# Nanobody mutations against a Lon N-terminal domain

An arginine reaches out from a helix at one edge of this site, offering a positive charge beside a surface of aromatic rings, a proline and glutamine-bearing loops. The target is a Lon N-terminal domain-containing protein from Cyclonatronum, and the binder is a 126-residue nanobody. Every structure here is computed, and every binding outcome is a prediction drawn from those structures, with nothing measured.

Target: MSFIPLFPLQLVLFPGDKLPLHIFEPRYKEMVRECIEANLPFGIVSYIDKQVSRVGTFATILRLETEYDDGRMDIVTRGGDRFMTRNYSHSRSFLQGSVTSFHDEQELSTADEERLKKVLDRFEELAELASLRFENPNLANPKNAFGFGHIVGFDLAQKQNLLEIKSERERLTYVLEHIERSIPQLRGFQETRDLIKSNGHFREFPPLDFNL

Starting nanobody: QVQLVESGGGLVQAGGSLRLSCAASGNLSNILSMGWYRQTPGSQRELVATILNFGSSEAGNTNYVDSVKGRFTISGDNAKNTVYLQMSSLKPEDTAVYYCNLERISSSGRGPYSYWGQGTQVTVSS

Predicted starting complex, target first:
Amino acid sequence: MSFIPLFPLQLVLFPGDKLPLHIFEPRYKEMVRECIEANLPFGIVSYIDKQVSRVGTFATILRLETEYDDGRMDIVTRGGDRFMTRNYSHSRSFLQGSVTSFHDEQELSTADEERLKKVLDRFEELAELASLRFENPNLANPKNAFGFGHIVGFDLAQKQNLLEIKSERERLTYVLEHIERSIPQLRGFQETRDLIKSNGHFREFPPLDFNL
Amino acid sequence: QVQLVESGGGLVQAGGSLRLSCAASGNLSNILSMGWYRQTPGSQRELVATILNFGSSEAGNTNYVDSVKGRFTISGDNAKNTVYLQMSSLKPEDTAVYYCNLERISSSGRGPYSYWGQGTQVTVSS
């Protein structure tokens, strides 16, 4: 097992996501500089319900956008492979974990492509009801289940559960079931639309990673 | 703002015991960890013990530096936002300023913020 730096956040990074980060704490300045110099990723793990999640996503630093006079940094990362943390270490100024690969248990199949099409069809109805394309005219269609993770109104725990599912089929089913539960609520009520505009479930659209 | 107040330091003979306490106040949402570090003059602060996932009821989230394993015990009272360090079988090399540390995660999705107490002196005489 190898130890990697861990960066706990109140967000979920999916494989393929782009995530801009502002690095300001001295311990995380140290972490990021080491990762840049060694050309190595760090791990993003979600803090949910008073706990650091065991399953996280490697974050590769794509570029250093800005370095400020006081050593703060703006970086852009991309989500890579998933991992499971086996042990934590505090021997460094920042959290570390020994990790193992977190793999899917099933190979992709043609049935997954058909399920994706069904999810996309139902997502388009959700998107119309929630005015997602009006608010984000360039919203691209997801190419897999993770692509829905930030745009269907999942809360943090639901995003983490999506990350932890070991089958594309099951992830697509999870997304589909959530969309199906959401559509009647949006369709049936003017109040639902007004709630979304003011403080609602879908105010978290668009995903954080679309316009880096 | 987070404030950390340490207590329980002092002078003790080798082989003796001390119990340090650290009470946290202020904005205490989403505490990732609480713990103890120590520092001697001319050195960097080093880990002594931490509790990861401080607000959780799960056991086993503690970490210790090797030199204190079996002698020191970290514990927490999350209802009082207080962390303790029970130090037993103290040695002269344990002499240091002991600092309480708290890390919290902002609700805005930014990374962890770190807070430090002012420190309490522990002196172990031979």

Numbering is sequential along each chain and follows no antibody scheme. All mutations are in the binder, and each step is compared with the working design, the best so far.

At the start, CDR1 lies against target Pro8 and Tyr47. CDR2 meets Gln51, Val52, Tyr88 and Leu95, while framework residues touch His90. CDR3 covers Pro8, Gln10, Phe24 and the helix carrying that arginine, Arg27.

## Step 1: S56G and Y113E

S56G with Y113E is predicted to be neutral. In CDR2, glycine gives up the hydrogen bond from Ser56 to target Gln51. In CDR3, Glu113 rests against target Phe24 as the tyrosine did. Neither the hydroxyl nor the ring appears essential, although opposing effects could cancel. The starting design stays.

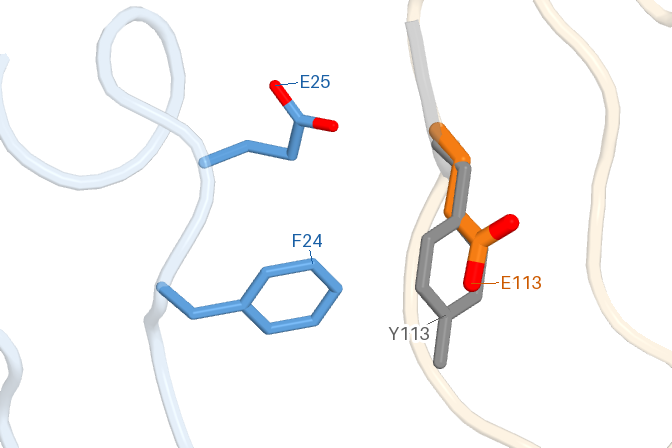
Y113E near target Phe24 and Glu25, with the old side chain gray, the new one orange and target residues blue. Throughout, dashed lines are the polar contacts of just the one model drawn; some don't hold up in repeat predictions, and the text doesn't count them.

## Step 2: L32E and S114Y

With L32E and S114Y, predicted affinity decreases sharply, and the pair is dropped. Leu32 in CDR1 normally sits against target Pro8 and Tyr47, while Ser114 in CDR3 hydrogen-bonds to Glu25 and Arg27. The variant cannot be placed reliably. A charge against nonpolar rings is a plausible cause, but the tyrosine may contribute.

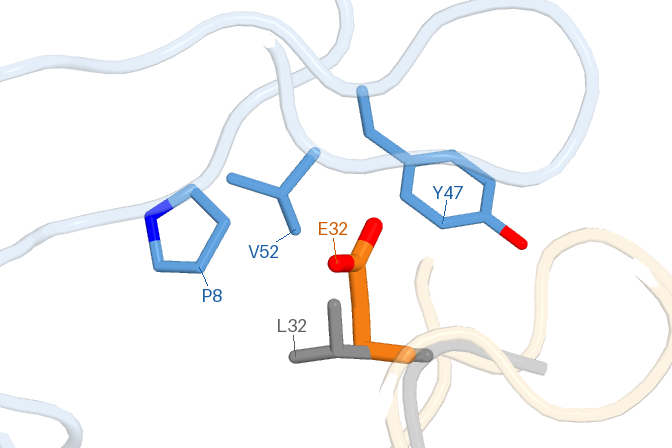
L32E laid onto the earlier pose, with target Pro8, Tyr47 and Val52.

## Step 3: E58D and S107A

E58D and S107A leave predicted affinity about unchanged and are not kept. The shorter Asp58 in CDR2 loses glutamate's hydrogen bond to target Gln51, which therefore seems dispensable. Ala107 in CDR3 retains the bond to target Gln10, since it comes from the backbone and needs no serine hydroxyl.

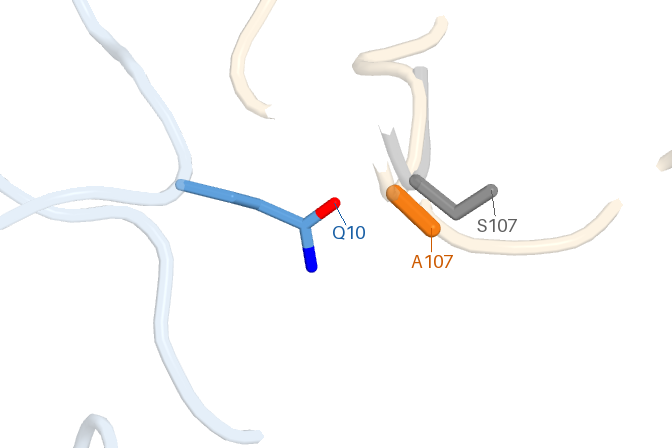
S107A beside target Gln10.

## Step 4: I105L and Y113E

The combination of I105L and Y113E is predicted to be beneficial and becomes the working design. Both CDR3 positions keep their target partners: Pro8, Gln10 and Tyr47 for Leu105, and Phe24 for Glu113. Binder Ser56 also gains contact with target Lys50. Leucine's different branching may fit better, but the contacts reveal little, and neither mutation is tested alone.

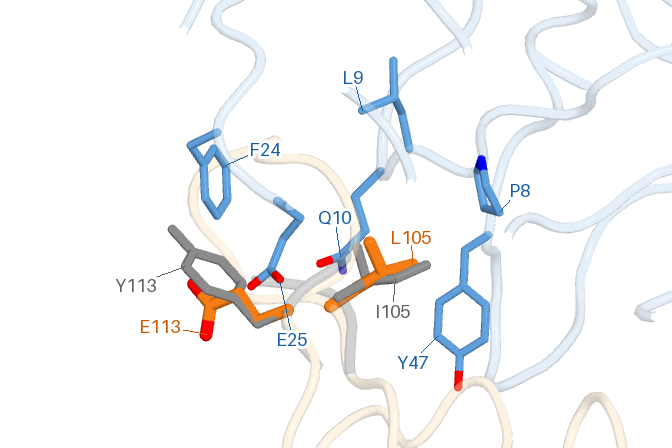
I105L and Y113E with target Pro8, Leu9, Gln10, Phe24, Glu25 and Tyr47.

## Step 5: E103M and S107Q

A variant carrying E103M and S107Q is less likely to bind, by the model, and is set aside. Met103 in CDR3 touches target Glu25 and Arg27 but cannot form glutamate's salt bridge to the arginine. A new hydrogen bond from binder Tyr37 to Arg27 apparently fails to compensate. Position 107 only grazes target Gln10 before and after, so the lost charge pair is the likelier cause.

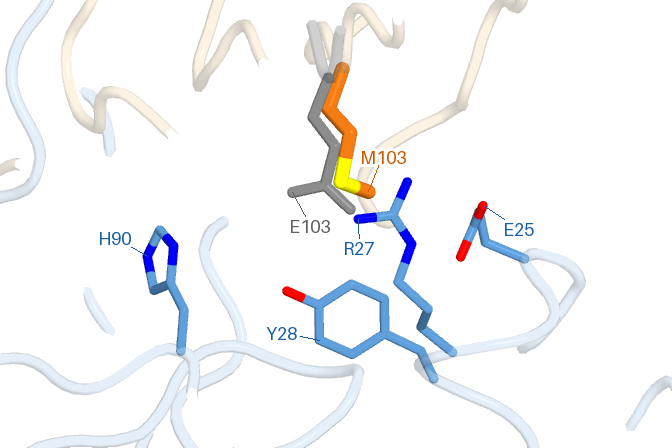
E103M among target Glu25, Arg27, Tyr28 and His90.

## Step 6: L52Y and R110F

L52Y plus R110F is predicted to be strongly deleterious and is discarded. Leu52 in CDR2 had nestled against target Tyr88 and Leu95, and Arg110 in CDR3 against Phe24. No dependable pose remains. Tyrosine may be too bulky for the leucine's place, though R110F could share the blame.

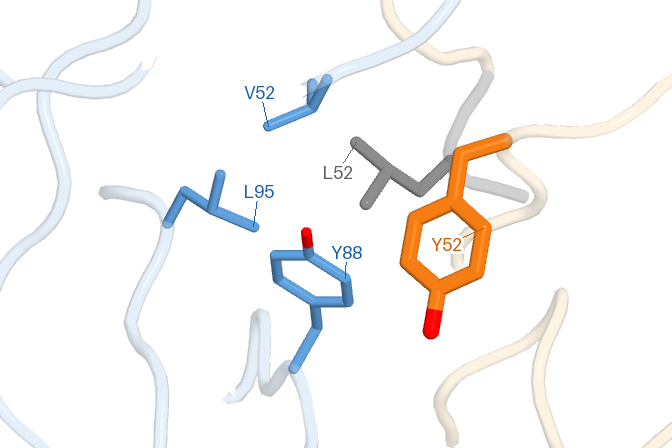
L52Y laid onto the earlier pose, with target Val52, Tyr88 and Leu95.

## Step 7: G111V and S114D

Predicted affinity falls steeply with G111V and S114D, so the working design stands. Gly111 in CDR3 skims target Phe7, Pro8, Leu9 and Phe24, where valine could crowd the surface or strain the loop. Asp114 would bring negative charge near target Glu25, which serine hydrogen-bonded. With the pose uncertain, both explanations are inferences.

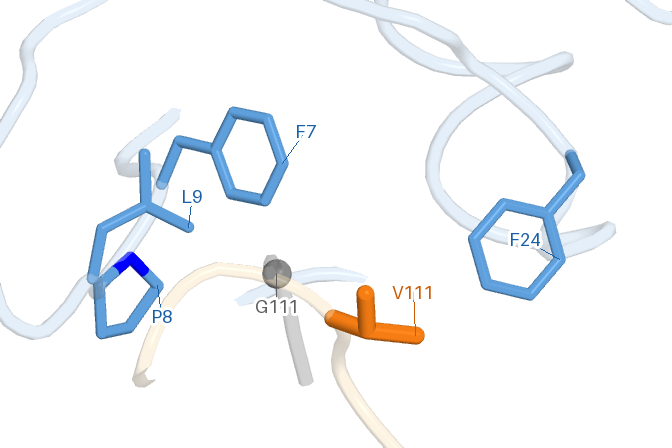
G111V near target Phe7, Pro8, Leu9 and Phe24.

## Step 8: L28I and S114M

L28I together with S114M increases predicted affinity, and both are carried forward. Position 28 in CDR1 has no lasting target contact either way. Met114 trades serine's hydrogen bonds for contact along target Arg27, and binder Pro112 gains a backbone hydrogen bond to that arginine. Some contacts elsewhere lapse, including Ser56 with target Lys50. Flexible methionine may suit the arginine's hydrocarbon stem, although an indirect effect of Ile28 remains possible.

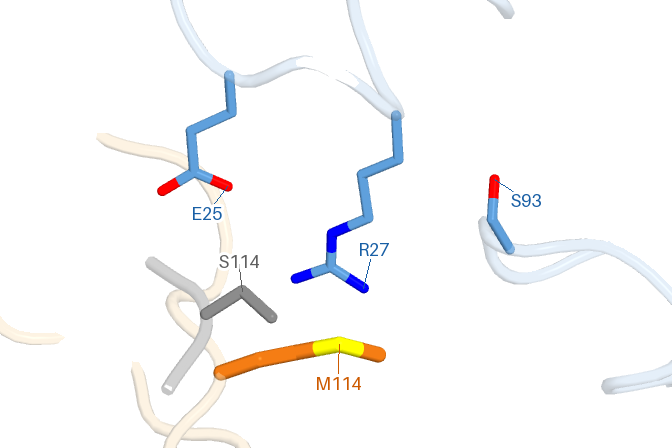
S114M with target Glu25, Arg27 and Ser93.

## Step 9: S56A and S106N

The model rates S56A with S106N as neutral, and neither is adopted. Ala56 still touches target Gln51, but the hydrogen bonds to it from binder positions 56 and 58 disappear. Position 106 in CDR3 stays at the fringe of target Gln10. Again, these bonds to Gln51 seem to matter little.

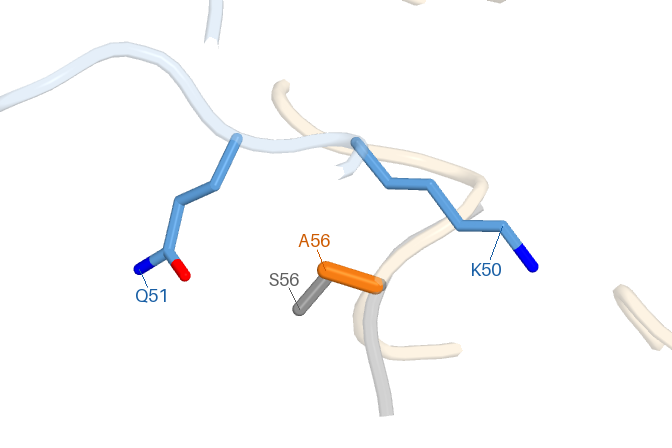
S56A beside target Lys50 and Gln51.

## Step 10: L52I and R110K

Although conservative, L52I and R110K make binding far less likely, by the model, and are rejected. Ile52 keeps target Tyr88 and Leu95 but exchanges His90 for Val52, while Lys110 still meets Phe24. The pose shifts, with binder Ser33 and Thr50 now hydrogen-bonding to target His90. Branching nearer the backbone at position 52 may unseat the nanobody, though the lysine cannot be ruled out.

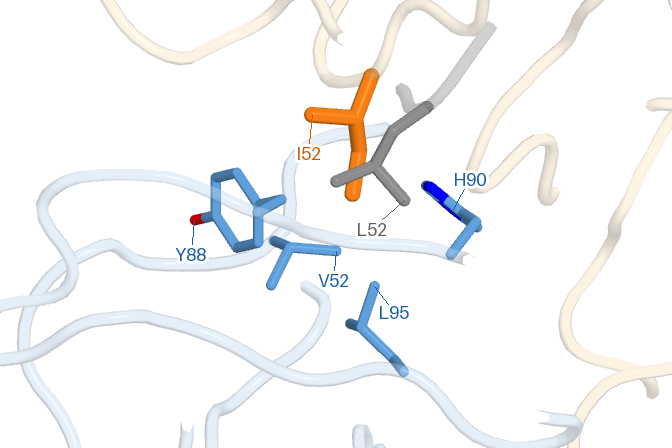
L52I among target Val52, Tyr88, His90 and Leu95.

## Step 11: N30M and P112W

For N30M and P112W, the predicted loss of affinity is large, and the pair goes no further. Asn30 in CDR1 had leaned on target Tyr47. Pro112 in CDR3 had fitted against Pro8 and Tyr28 while bonding to Arg27 through its backbone. The model finds no trustworthy pose, perhaps because tryptophan overfills the space and removes proline's rigidity.

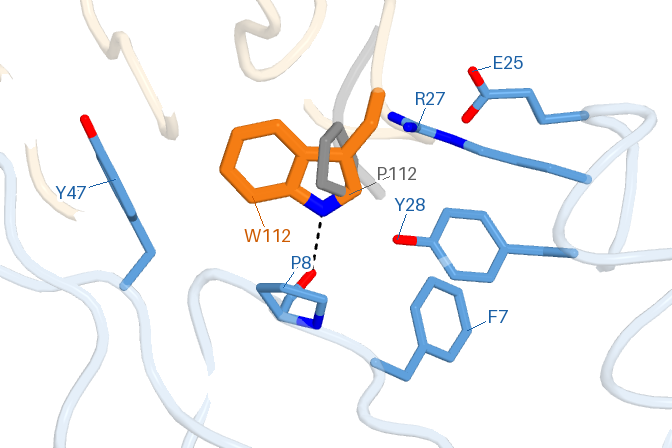
P112W with target Phe7, Pro8, Glu25, Arg27, Tyr28 and Tyr47.

## Step 12: L32Y and G55I

L32Y and G55I are predicted to be highly deleterious and are not retained. Tyrosine enlarges the side chain facing target Pro8 and Tyr47. Isoleucine replaces a CDR2 glycine that just brushes target Lys50 and may help the loop turn. Either could explain why the binder no longer settles into a clear pose.

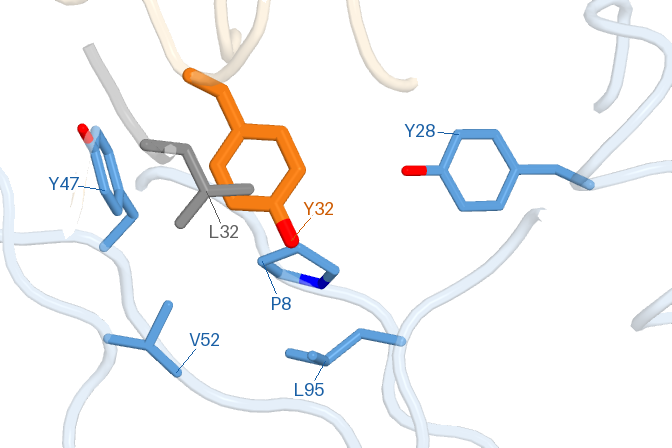
L32Y with target Pro8, Tyr28, Tyr47, Val52 and Leu95.

## Step 13: L52H and E103L

Combining L52H with E103L greatly decreases predicted affinity, so the working design is unchanged. Histidine brings a polar ring to the leucine's place against target Tyr88, His90 and Leu95, while Leu103 cannot pair with the charge of Arg27. The pose becomes unreliable, and the two effects cannot be separated.

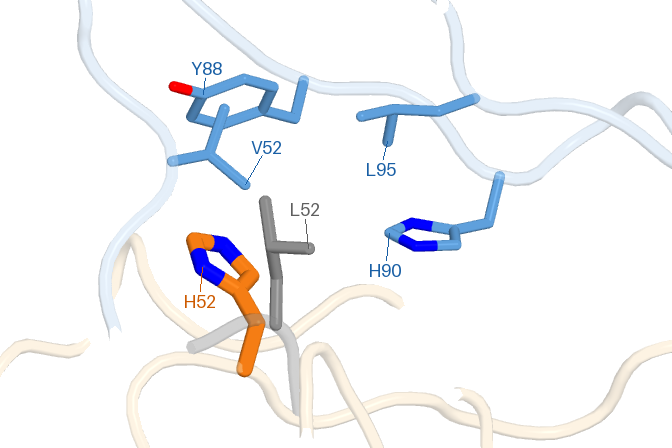
L52H laid onto the earlier pose, with target Val52, Tyr88, His90 and Leu95.

## Step 14: G55P and P112A

With G55P and P112A, the nanobody is much less likely to bind, by the model, and both are abandoned. No convincing pose emerges. Proline may restrict CDR2 near target Lys50, while alanine may loosen CDR3 and offer less surface to target Pro8 and Tyr28. Both a larger and a smaller replacement for Pro112 have now fared poorly, each with a second mutation.

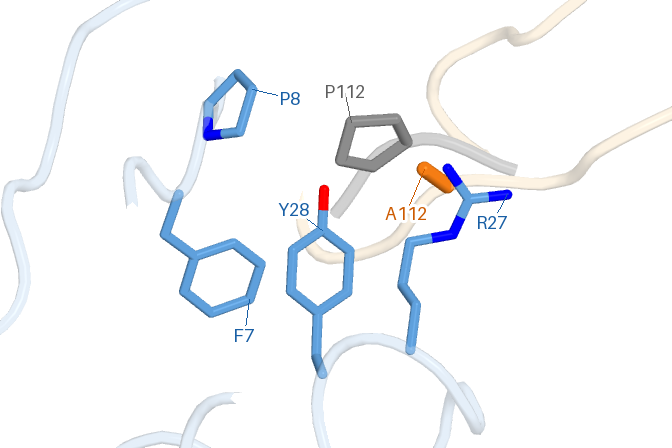
P112A near target Phe7, Pro8, Arg27 and Tyr28.

## Step 15: N30Y and S107T

N30Y with S107T brings a large drop in predicted affinity and is left behind. Tyr30 keeps asparagine's contact with target Tyr47 and also reaches Gln10, which position 107 still hardly meets. Binder Asn53 and Glu113 gain contacts with target Val52 and Phe24, respectively. The contacts do not explain the decline.

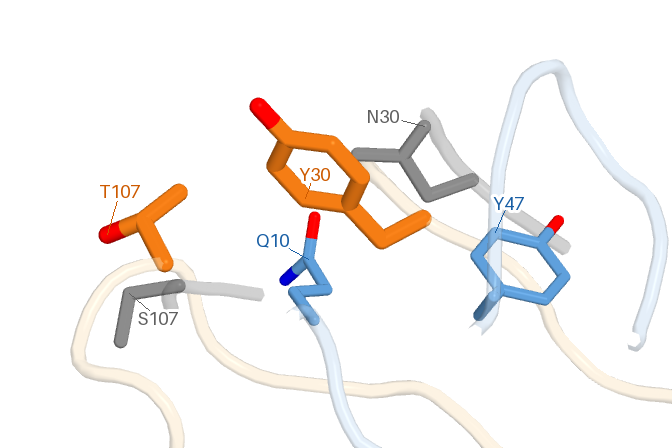
N30Y and S107T beside target Gln10 and Tyr47.

## Step 16: L52D and S107G

The pairing of L52D and S107G is predicted to be severely deleterious and is not taken up. The binder adopts a different pose. Asp52 leaves target Tyr88, His90 and Leu95 for a salt bridge with Arg86, and Gly107 moves from the edge of Gln10 to a backbone bond with Asn161. The original hydrophobic patch probably cannot accommodate a carboxylate.

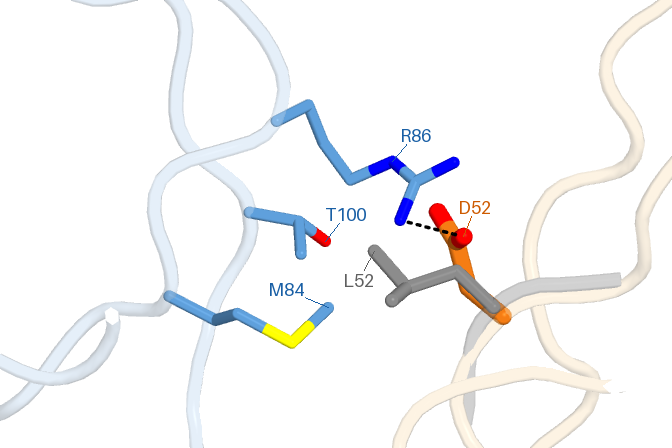
L52D with the old binder laid onto the new pose, showing target Met84, Arg86 and Thr100.

## The final design

The best design comes from step 8 and carries L28I, I105L, Y113E and S114M. Its interface is modelled with confidence, and its predicted binding is far better than that of the starting nanobody.

Final nanobody: QVQLVESGGGLVQAGGSLRLSCAASGNISNILSMGWYRQTPGSQRELVATILNFGSSEAGNTNYVDSVKGRFTISGDNAKNTVYLQMSSLKPEDTAVYYCNLERLSSSGRGPEMYWGQGTQVTVSS

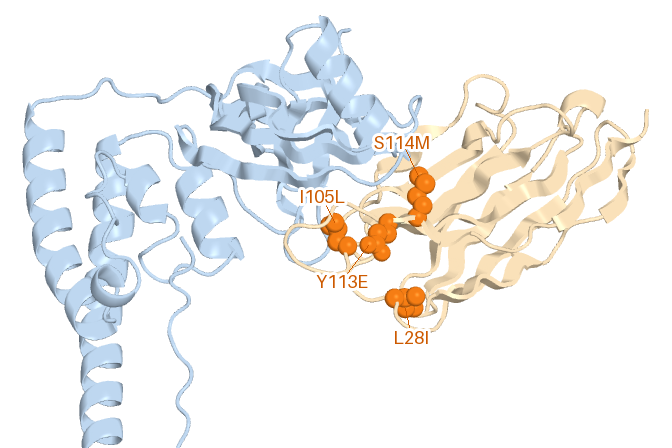
The whole final complex, with the target pale blue, the binder pale orange and side chains that differ from the start as orange spheres.

## What this target wants

The predictions favor closely fitted nonpolar side chains and a charge partner for target Arg27. Because mutations come in pairs, each preference is an inference.

Binder Leu52 belongs against target Tyr88, His90 and Leu95: every variant replacing it, even with isoleucine, is predicted to bind far worse. The models also favor Leu32 against target Pro8 and Tyr47, Leu105 by Gln10 and Tyr47, and Pro112 against Pro8 and Tyr28. At target Arg27, they prefer Glu103 for the salt bridge and Met114 alongside.

Binder positions 56, 58, 106 and 113 appear more forgiving, and side-chain hydrogen bonds to target Gln51 seem optional. The predictions argue against charge or rings at binder positions 32 and 52, larger residues at 30, and removing the acid at 103. They also favor leaving Gly55, Arg110 and Gly111 in place.